# Editing a nanobody against a YdbL family protein

The site on this YdbL family protein from Algihabitans poses a mixed chemical problem. Its largely helical surface sets the target's hydrophobic V90, I95, I98 and Y99 among polar Q88, basic R84 and R101, and acidic D91, E102 and E105. A binder must cover the greasy groups while leaving the charges paired or wet.

Target: MPMTRRIFLRRSAGTAATLTVGFLVGGTLLAGGPGAALAQSAEDLKRRGLAGENLNGFLVARDSSVNARVNAINAERSEVYRQRAAQQGVDAATIGQIYAREIIEASPAGTWYQSSGGQWVQK

Starting nanobody: QVQLVESGGRLVQTGGSLRLSCAASGDLSRVTFIGWFRQAPGKEREFVAAIREANGNTYYADSVAGRFTISRDNAKNTVALQMNSLKPEDTAIYYCAAIEIDRGGEITFYWGQGTQVTVSS

Structure prediction before any mutation:
Amino acid sequence: MPMTRRIFLRRSAGTAATLTVGFLVGGTLLAGGPGAALAQSAEDLKRRGLAGENLNGFLVARDSSVNARVNAINAERSEVYRQRAAQQGVDAATIGQIYAREIIEASPAGTWYQSSGGQWVQK
Amino acid sequence: QVQLVESGGRLVQTGGSLRLSCAASGDLSRVTFIGWFRQAPGKEREFVAAIREANGNTYYADSVAGRFTISRDNAKNTVALQMNSLKPEDTAIYYCAAIEIDRGGEITFYWGQGTQVTVSS
């Protein structure tokens, strides 16, 4: 199985983390047709440095040219967080915060994220 | 199946300190994070602190960063939360949780019974 996905790459693939992140947060995270495409787009934006993760589970654009794509990805993530929150009896913000930590931990070196103070940090 | 038992909650004064403990048992091999959540009256449970099992990294909610410290004793399968500089807004039932995130991205929480922390003015 894979999965799916030829998006994930085999090279940094020497780190299982890259494949795990793409699979855990993008591959089957969203129900419905465009979820996989949005997950691949998020990975591409992050790899190119055009967006980064925050600690609430959302992407933040680093270049205004990608705002629309970031907004679309975040809308999908928000829906997943609400669904899982309802299933688990916690608020959606809590779900996003948990996913954020796993997404960032599993991301390859060089990925941008925002620290608790909102500062950009590069893994 | 994972089982979690918390202890250590009590009444303390503003500015005081308290240490919570969580004994974990069962099959922890699929656990992604283990940590602490809290639920104040009238609110849903919110994240406080967690340890990522794969590498031991720790994470904190903004509201407690610098005041709380999470630690793990792998030999005893216990997770502790040291809480310093306590404020009335820290008053809550504190829950230990184990969190599994599977390859499909599904999240499952295993909860303890909770321990009450009350911080008086």

All structures and outcomes here are computed, with no experimental confirmation. Numbering is sequential along each chain, with no antibody scheme. Residues belong to the binder unless marked as the target's. Each round edits the parent, the best design so far.

## Round 1: F33W/I99L

F33 in CDR1 rests on target I98, R101 and E102, and I99 in CDR3 on target I98. Against the parent, predicted binding is weaker.

W33 hydrogen-bonds to target E102 but leaves target I98, which L99 still covers. The binder shifts and R52 loses its salt bridge to target E105, perhaps to accommodate the larger ring.

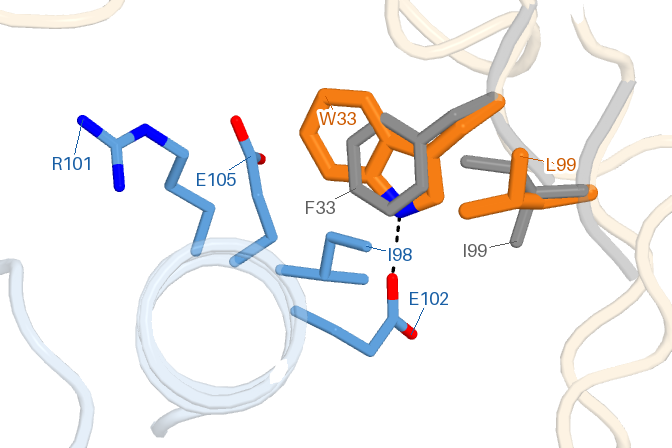
F33W/I99L by target I98, R101, E102 and E105, with old side chains gray (overlaid on the new pose), new ones orange and target residues blue. In every panel, a dashed line is a polar contact in that particular model; the text counts only contacts that most of the models share.

## Round 2: G104D/T108P

In CDR3, G104 has no steady contact and T108 grazes target Q88. The edits yield a far looser predicted binder.

No reliable pose emerges. Losing glycine's flexibility or adding proline's constraint could distort the loop.

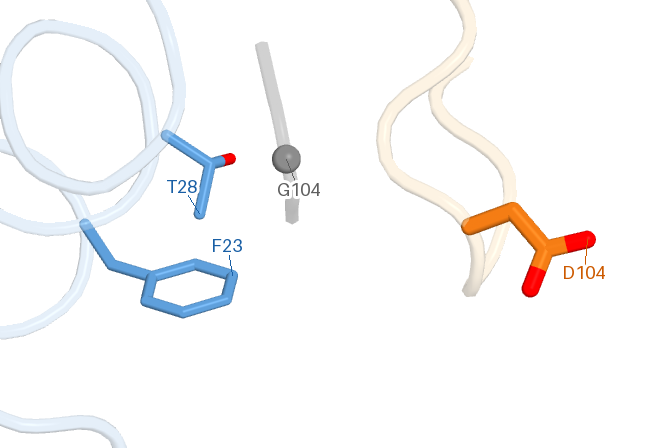
G104D, overlaid on the parent's pose, near target F23 and T28.

## Round 3: I99V/R103S

I99 lies against target I98, while R103 in CDR3 has no lasting partner. The pair strengthens predicted binding and is carried forward.

V99 only brushes target I98, and S103 stays free. In the framework, E44 gains packing on target V90 and R45 a backbone hydrogen bond with target D91. Smaller side chains may let the binder settle better.

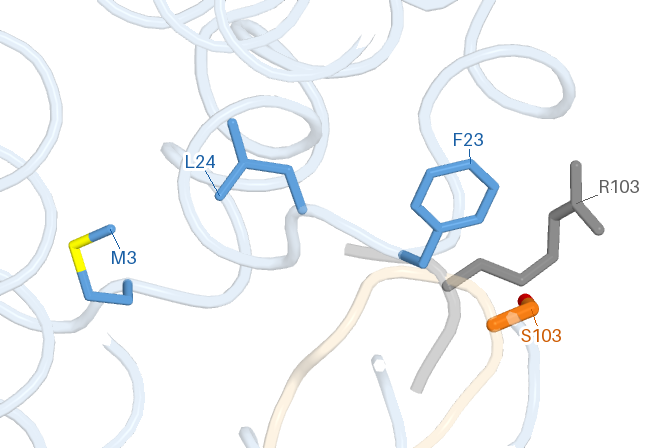
R103S near target M3, F23 and L24.

## Round 4: V99F/I101V/G104V

V99 skims target I98, CDR3's I101 packs against target Y99 and E102, and G104 grazes target T28 and L29. The variant loses much of its predicted affinity.

It finds no dependable pose. Crowding by F99 or reduced packing by V101 could be responsible.

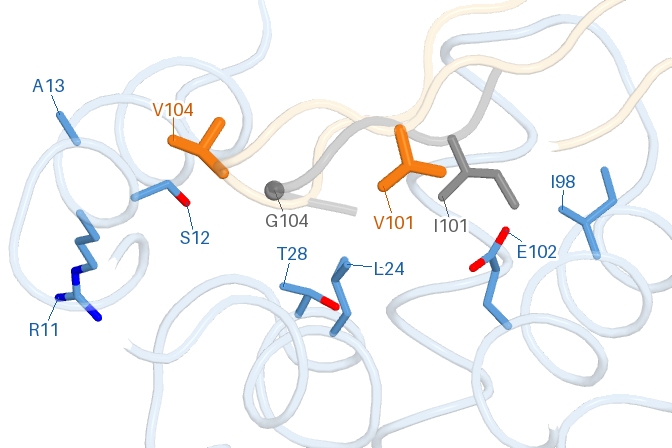
I101V/G104V with target R11, S12, A13, L24, T28, I98 and E102.

## Round 5: A54R/N55S/I107L

In CDR2, A54 is free and N55 hydrogen-bonds to target E105. CDR3's I107 nestles against target R84, I95, I98 and Y99, its backbone bonded to target Q88. All told, the variant is predicted to bind more weakly.

R54 finds no partner and S55 keeps the bond. L107 loses packing on target R84 and I98, and the backbone bonds of G105 to target R84 and F109 to target Q88 disappear. Isoleucine's shape may seat the loop better.

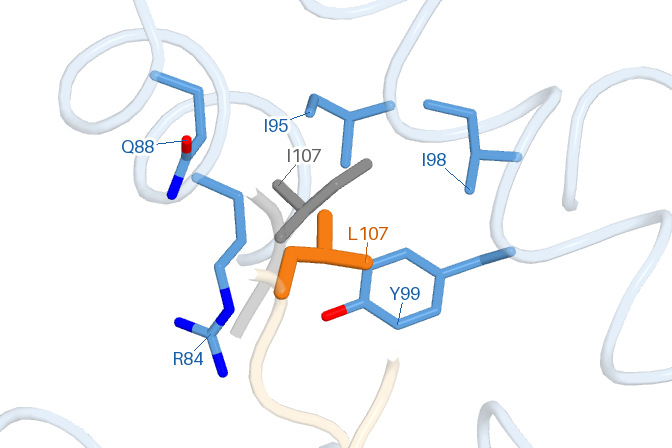
I107L among target R84, Q88, I95, I98 and Y99.

## Round 6: F33N/G104Y/T108K

F33 covers target I98, R101 and E102. G104 lightly meets target T28 and L29, and T108 target Q88. Compared with the parent, modelled binding is far weaker.

All three new side chains make only glancing contact. The pose moves, bringing E44 near the like charge of target D91. Losing the ring at 33 plausibly removes a hydrophobic support.

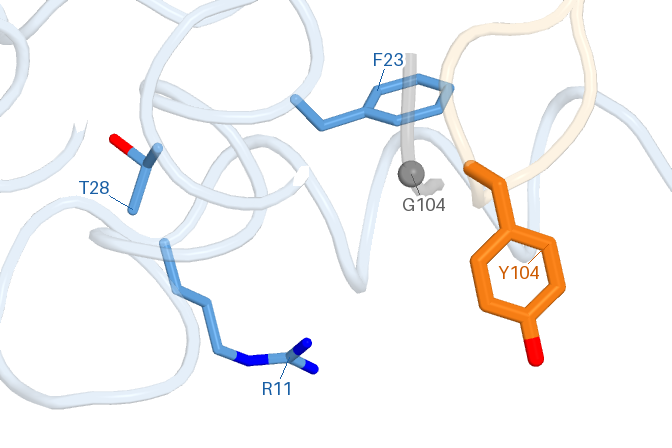
G104Y near target R11, F23 and T28.

## Round 7: R52K/Y59L/T108N

In CDR2, R52 forms salt bridges with target E102 and E105, while Y59 packs on target R101 and E105 and hydrogen-bonds to the latter. T108 brushes target Q88. The edits yield a tighter predicted binder, the new parent.

In a shifted pose, K52 keeps both bridges, L59 rests on target R101, and N108 still only brushes target Q88. Several contacts vanish, so the contacts do not explain the gain.

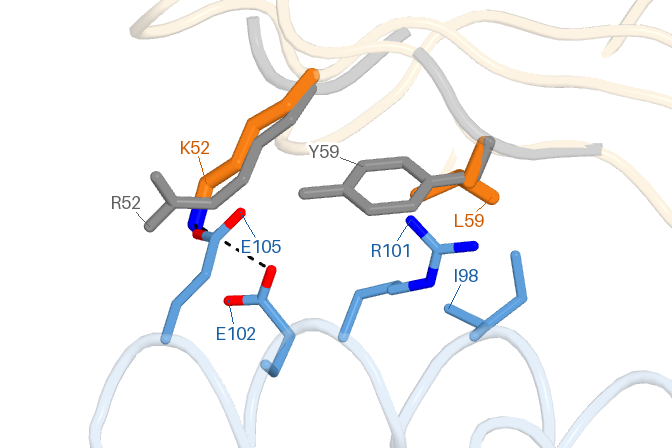
R52K/Y59L, with the parent overlaid, beside target I98, R101, E102 and E105.

## Round 8: F33Y/L59S/I107M

F33 contacts target I98 and E102, L59 target R101, and I107 target R84, I95, I98 and Y99. The combination weakens predicted binding.

Y33 and S59 add hydrogen bonds to target E102 and R101 respectively. M107, however, leaves target R84 and I95, and I101 leaves target Y99. The new bonds, competing with water, may not repay the lost packing.

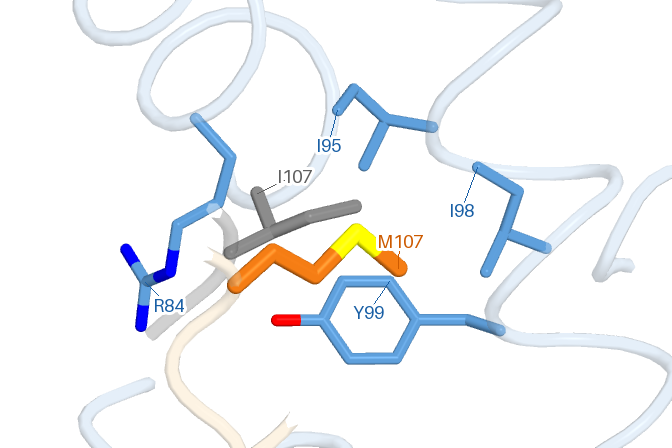
I107M among target R84, I95, I98 and Y99.

## Round 9: L59Y/V99I/N108T

These edits restore starting residues where L59 packs on target R101, V99 skims target I98 and N108 grazes target Q88. The variant loses a great deal of predicted affinity.

Y59 and T108 keep similar contacts and I99 packs more fully, which leaves the drop unexplained. At least one of the displaced residues apparently matters.

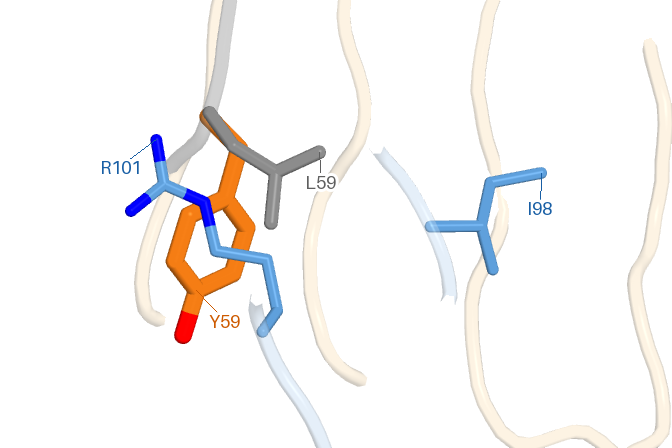
L59Y beside target I98 and R101.

## Round 10: L28F/G104T/N108E

L28 in CDR1 has no steady contact, G104 grazes target V21, and N108 target Q88. Overall, the variant is predicted to bind more strongly, and it becomes the parent.

F28 stays free and T104 remains peripheral, while E108 hydrogen-bonds to target Q88. Glutamate's longer reach toward that amide is a plausible benefit, though no variant isolates it.

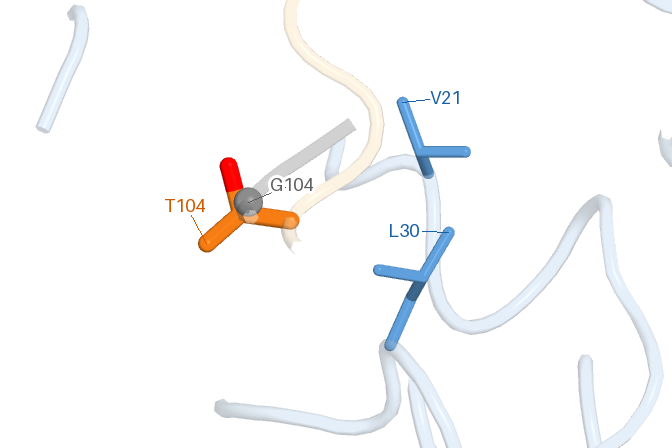
G104T near target V21 and L30.

## Round 11: L59N/I107V/E108H

L59 leans on target R101, I107 on target R84, I95 and Y99, and E108 bonds to target Q88. Against the parent, predicted binding is far weaker.

The pose shifts and N59 makes only faint contact. V107 retains packing only on target Y99, and both H108 and the F109 backbone lack the bonds to target Q88. CDR3's grip probably loosens.

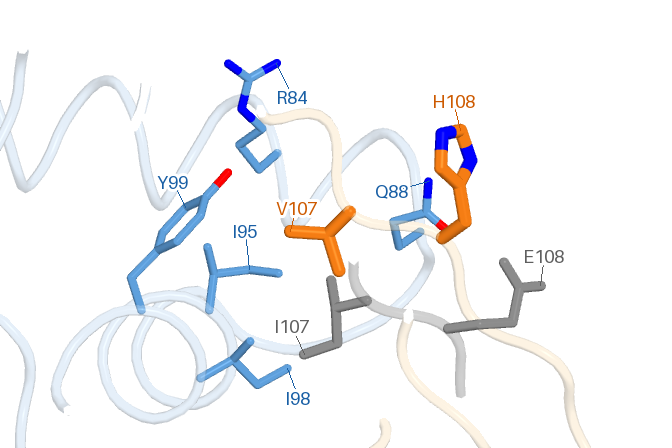
I107V/E108H with target R84, Q88, I95, I98 and Y99.

## Round 12: F33K/I101M/S103D

F33 packs against target I98 and E102, I101 against target Y99, and S103 is free. The edits yield a much looser predicted binder.

K33 bridges to target E102 and E105, but M101 leaves target Y99 and D103 finds no partner. The binder moves, breaking R45's backbone bond with target D91. Added charge pairing seems a poor trade for hydrophobic fit.

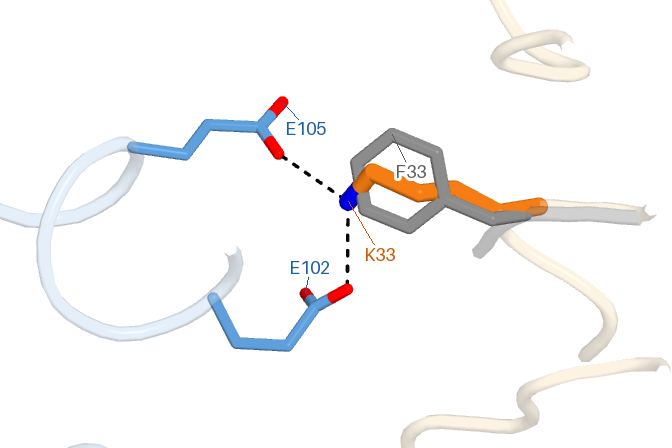
F33K, with the parent overlaid, facing target E102 and E105.

## Round 13: G105S/E106G/E108H

In CDR3, G105's backbone bonds to target Y99, E106 forms a salt bridge with target R84, and E108 bonds to target Q88. The set weakens modelled binding.

The pose shifts and S105's backbone bonds to target R84 instead. G106 and H108 hardly engage, so losing the two glutamates' interactions is a likely cost.

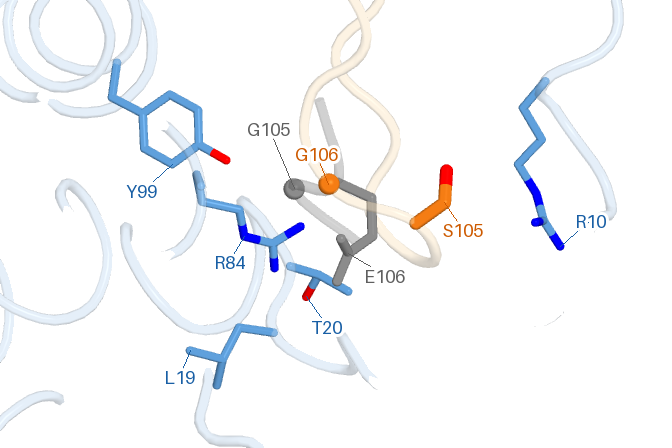
G105S/E106G, with the parent overlaid, near target R10, L19, T20, R84 and Y99.

## Round 14: I101S/E108P

I101 rests on target Y99, and E108 hydrogen-bonds to target Q88. The variant's predicted affinity falls sharply.

No trustworthy pose results. Serine offers little hydrophobic surface, and proline may bend the backbone that faces target Q88.

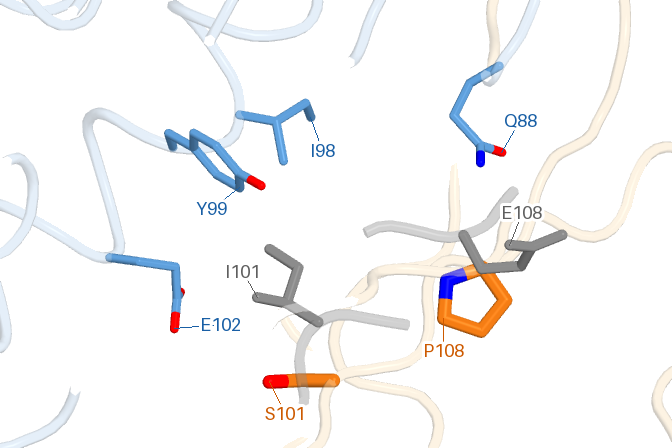
I101S/E108P, overlaid on the parent's pose, with target Q88, I98, Y99 and E102.

## Round 15: T58W/V99L/E106D

T58 in CDR2 lacks a steady contact, V99 skims target I98, and E106 pairs with target R84. All told, the variant is expected to bind far more weakly.

W58 grazes target R101, L99 packs on target I98, and D106 keeps the bridge. Yet I101 leaves target Y99, and I107 leaves target R84 and I95. The shorter acid or the bulkier L99 may displace the loop.

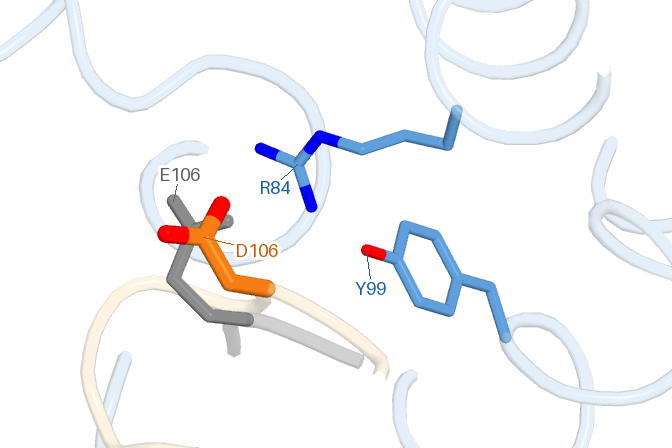
E106D beside target R84 and Y99.

## Round 16: F33I/L59T/E106T

F33 covers target I98 and E102, L59 meets target R101, and E106 bridges to target R84. Relative to the parent, computed binding is far weaker.

In a shifted pose, I33 only brushes target I98 and T106 cannot form the salt bridge. T59's new hydrogen bond to target R101 apparently fails to compensate.

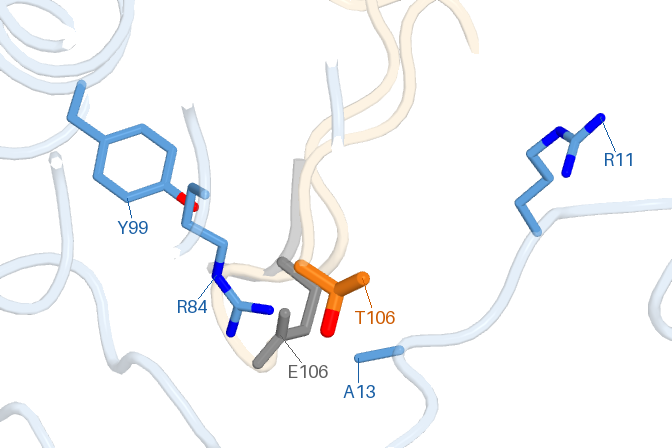
E106T, with the parent overlaid, near target R11, A13, R84 and Y99.

## Round 17: T104I/E108G/F109I

T104 grazes target V21 and E108 bonds to target Q88. CDR3's F109 packs on target Q88, V90 and I95, its backbone also bonded to target Q88. The edits yield a far looser predicted binder.

The pose is uncertain. Removing both the carboxylate and the neighboring ring may undo this end of the loop.

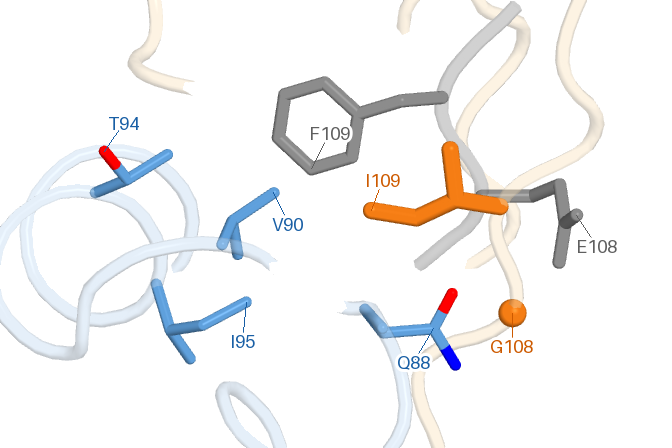
E108G/F109I with target Q88, V90, T94 and I95.

## Round 18: F33A/G105Y

F33 lies on target I98 and E102, and G105's backbone bonds to target Y99. The pair greatly weakens predicted binding.

No reliable pose is found. Alanine gives up the ring's packing, and tyrosine may not suit the loop shape that glycine allows.

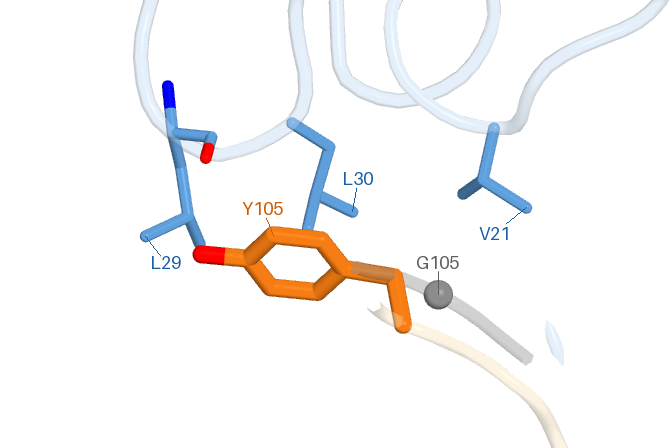
G105Y, overlaid on the parent's pose, near target V21, L29 and L30.

## What this target wants

The best design comes from round 10 and carries L28F/R52K/Y59L/I99V/R103S/G104T/T108E relative to the start. It is predicted to bind far more strongly, with a confidently modelled interface.

Final nanobody: QVQLVESGGRLVQTGGSLRLSCAASGDFSRVTFIGWFRQAPGKEREFVAAIKEANGNTLYADSVAGRFTISRDNAKNTVALQMNSLKPEDTAIYYCAAVEIDSTGEIEFYWGQGTQVTVSS

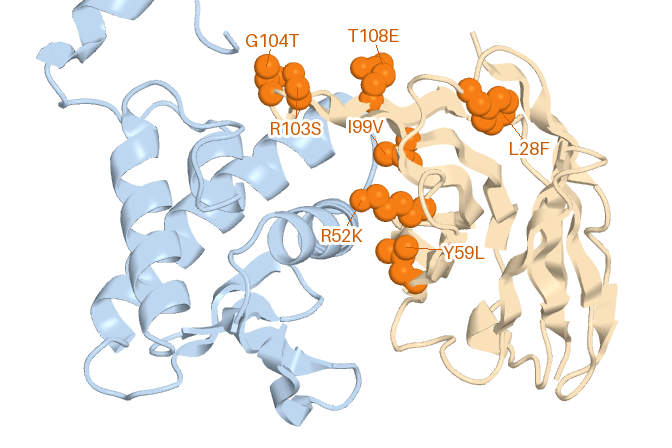
The final complex, with target pale blue, binder pale orange and side chains that differ from the start as orange spheres.

Because edits always come in groups, single-position preferences are inferences. The predictions favor a closely fitted hydrophobic center: F33 on target I98, I101 on target Y99, I107 on target I95 and Y99, and F109 on target V90 and I95. Framework F37, R45, F47 and W111 extend the contact across target V90, D91, T94, Q97 and I98.

Around that center, they favor a positive side chain at 52 for target E102 and E105, leucine at 59 against target R101, and glutamates at 106 and 108 for target R84 and Q88. Small V99 and G105 appear to suit CDR3, whose backbone bonds to target Q88 and Y99.

The predictions argue against replacing F33, reshaping I101 or I107, enlarging V99, or putting proline at 108. Extra hydrogen bonds and salt bridges do not rescue the modelled variants that give up central packing.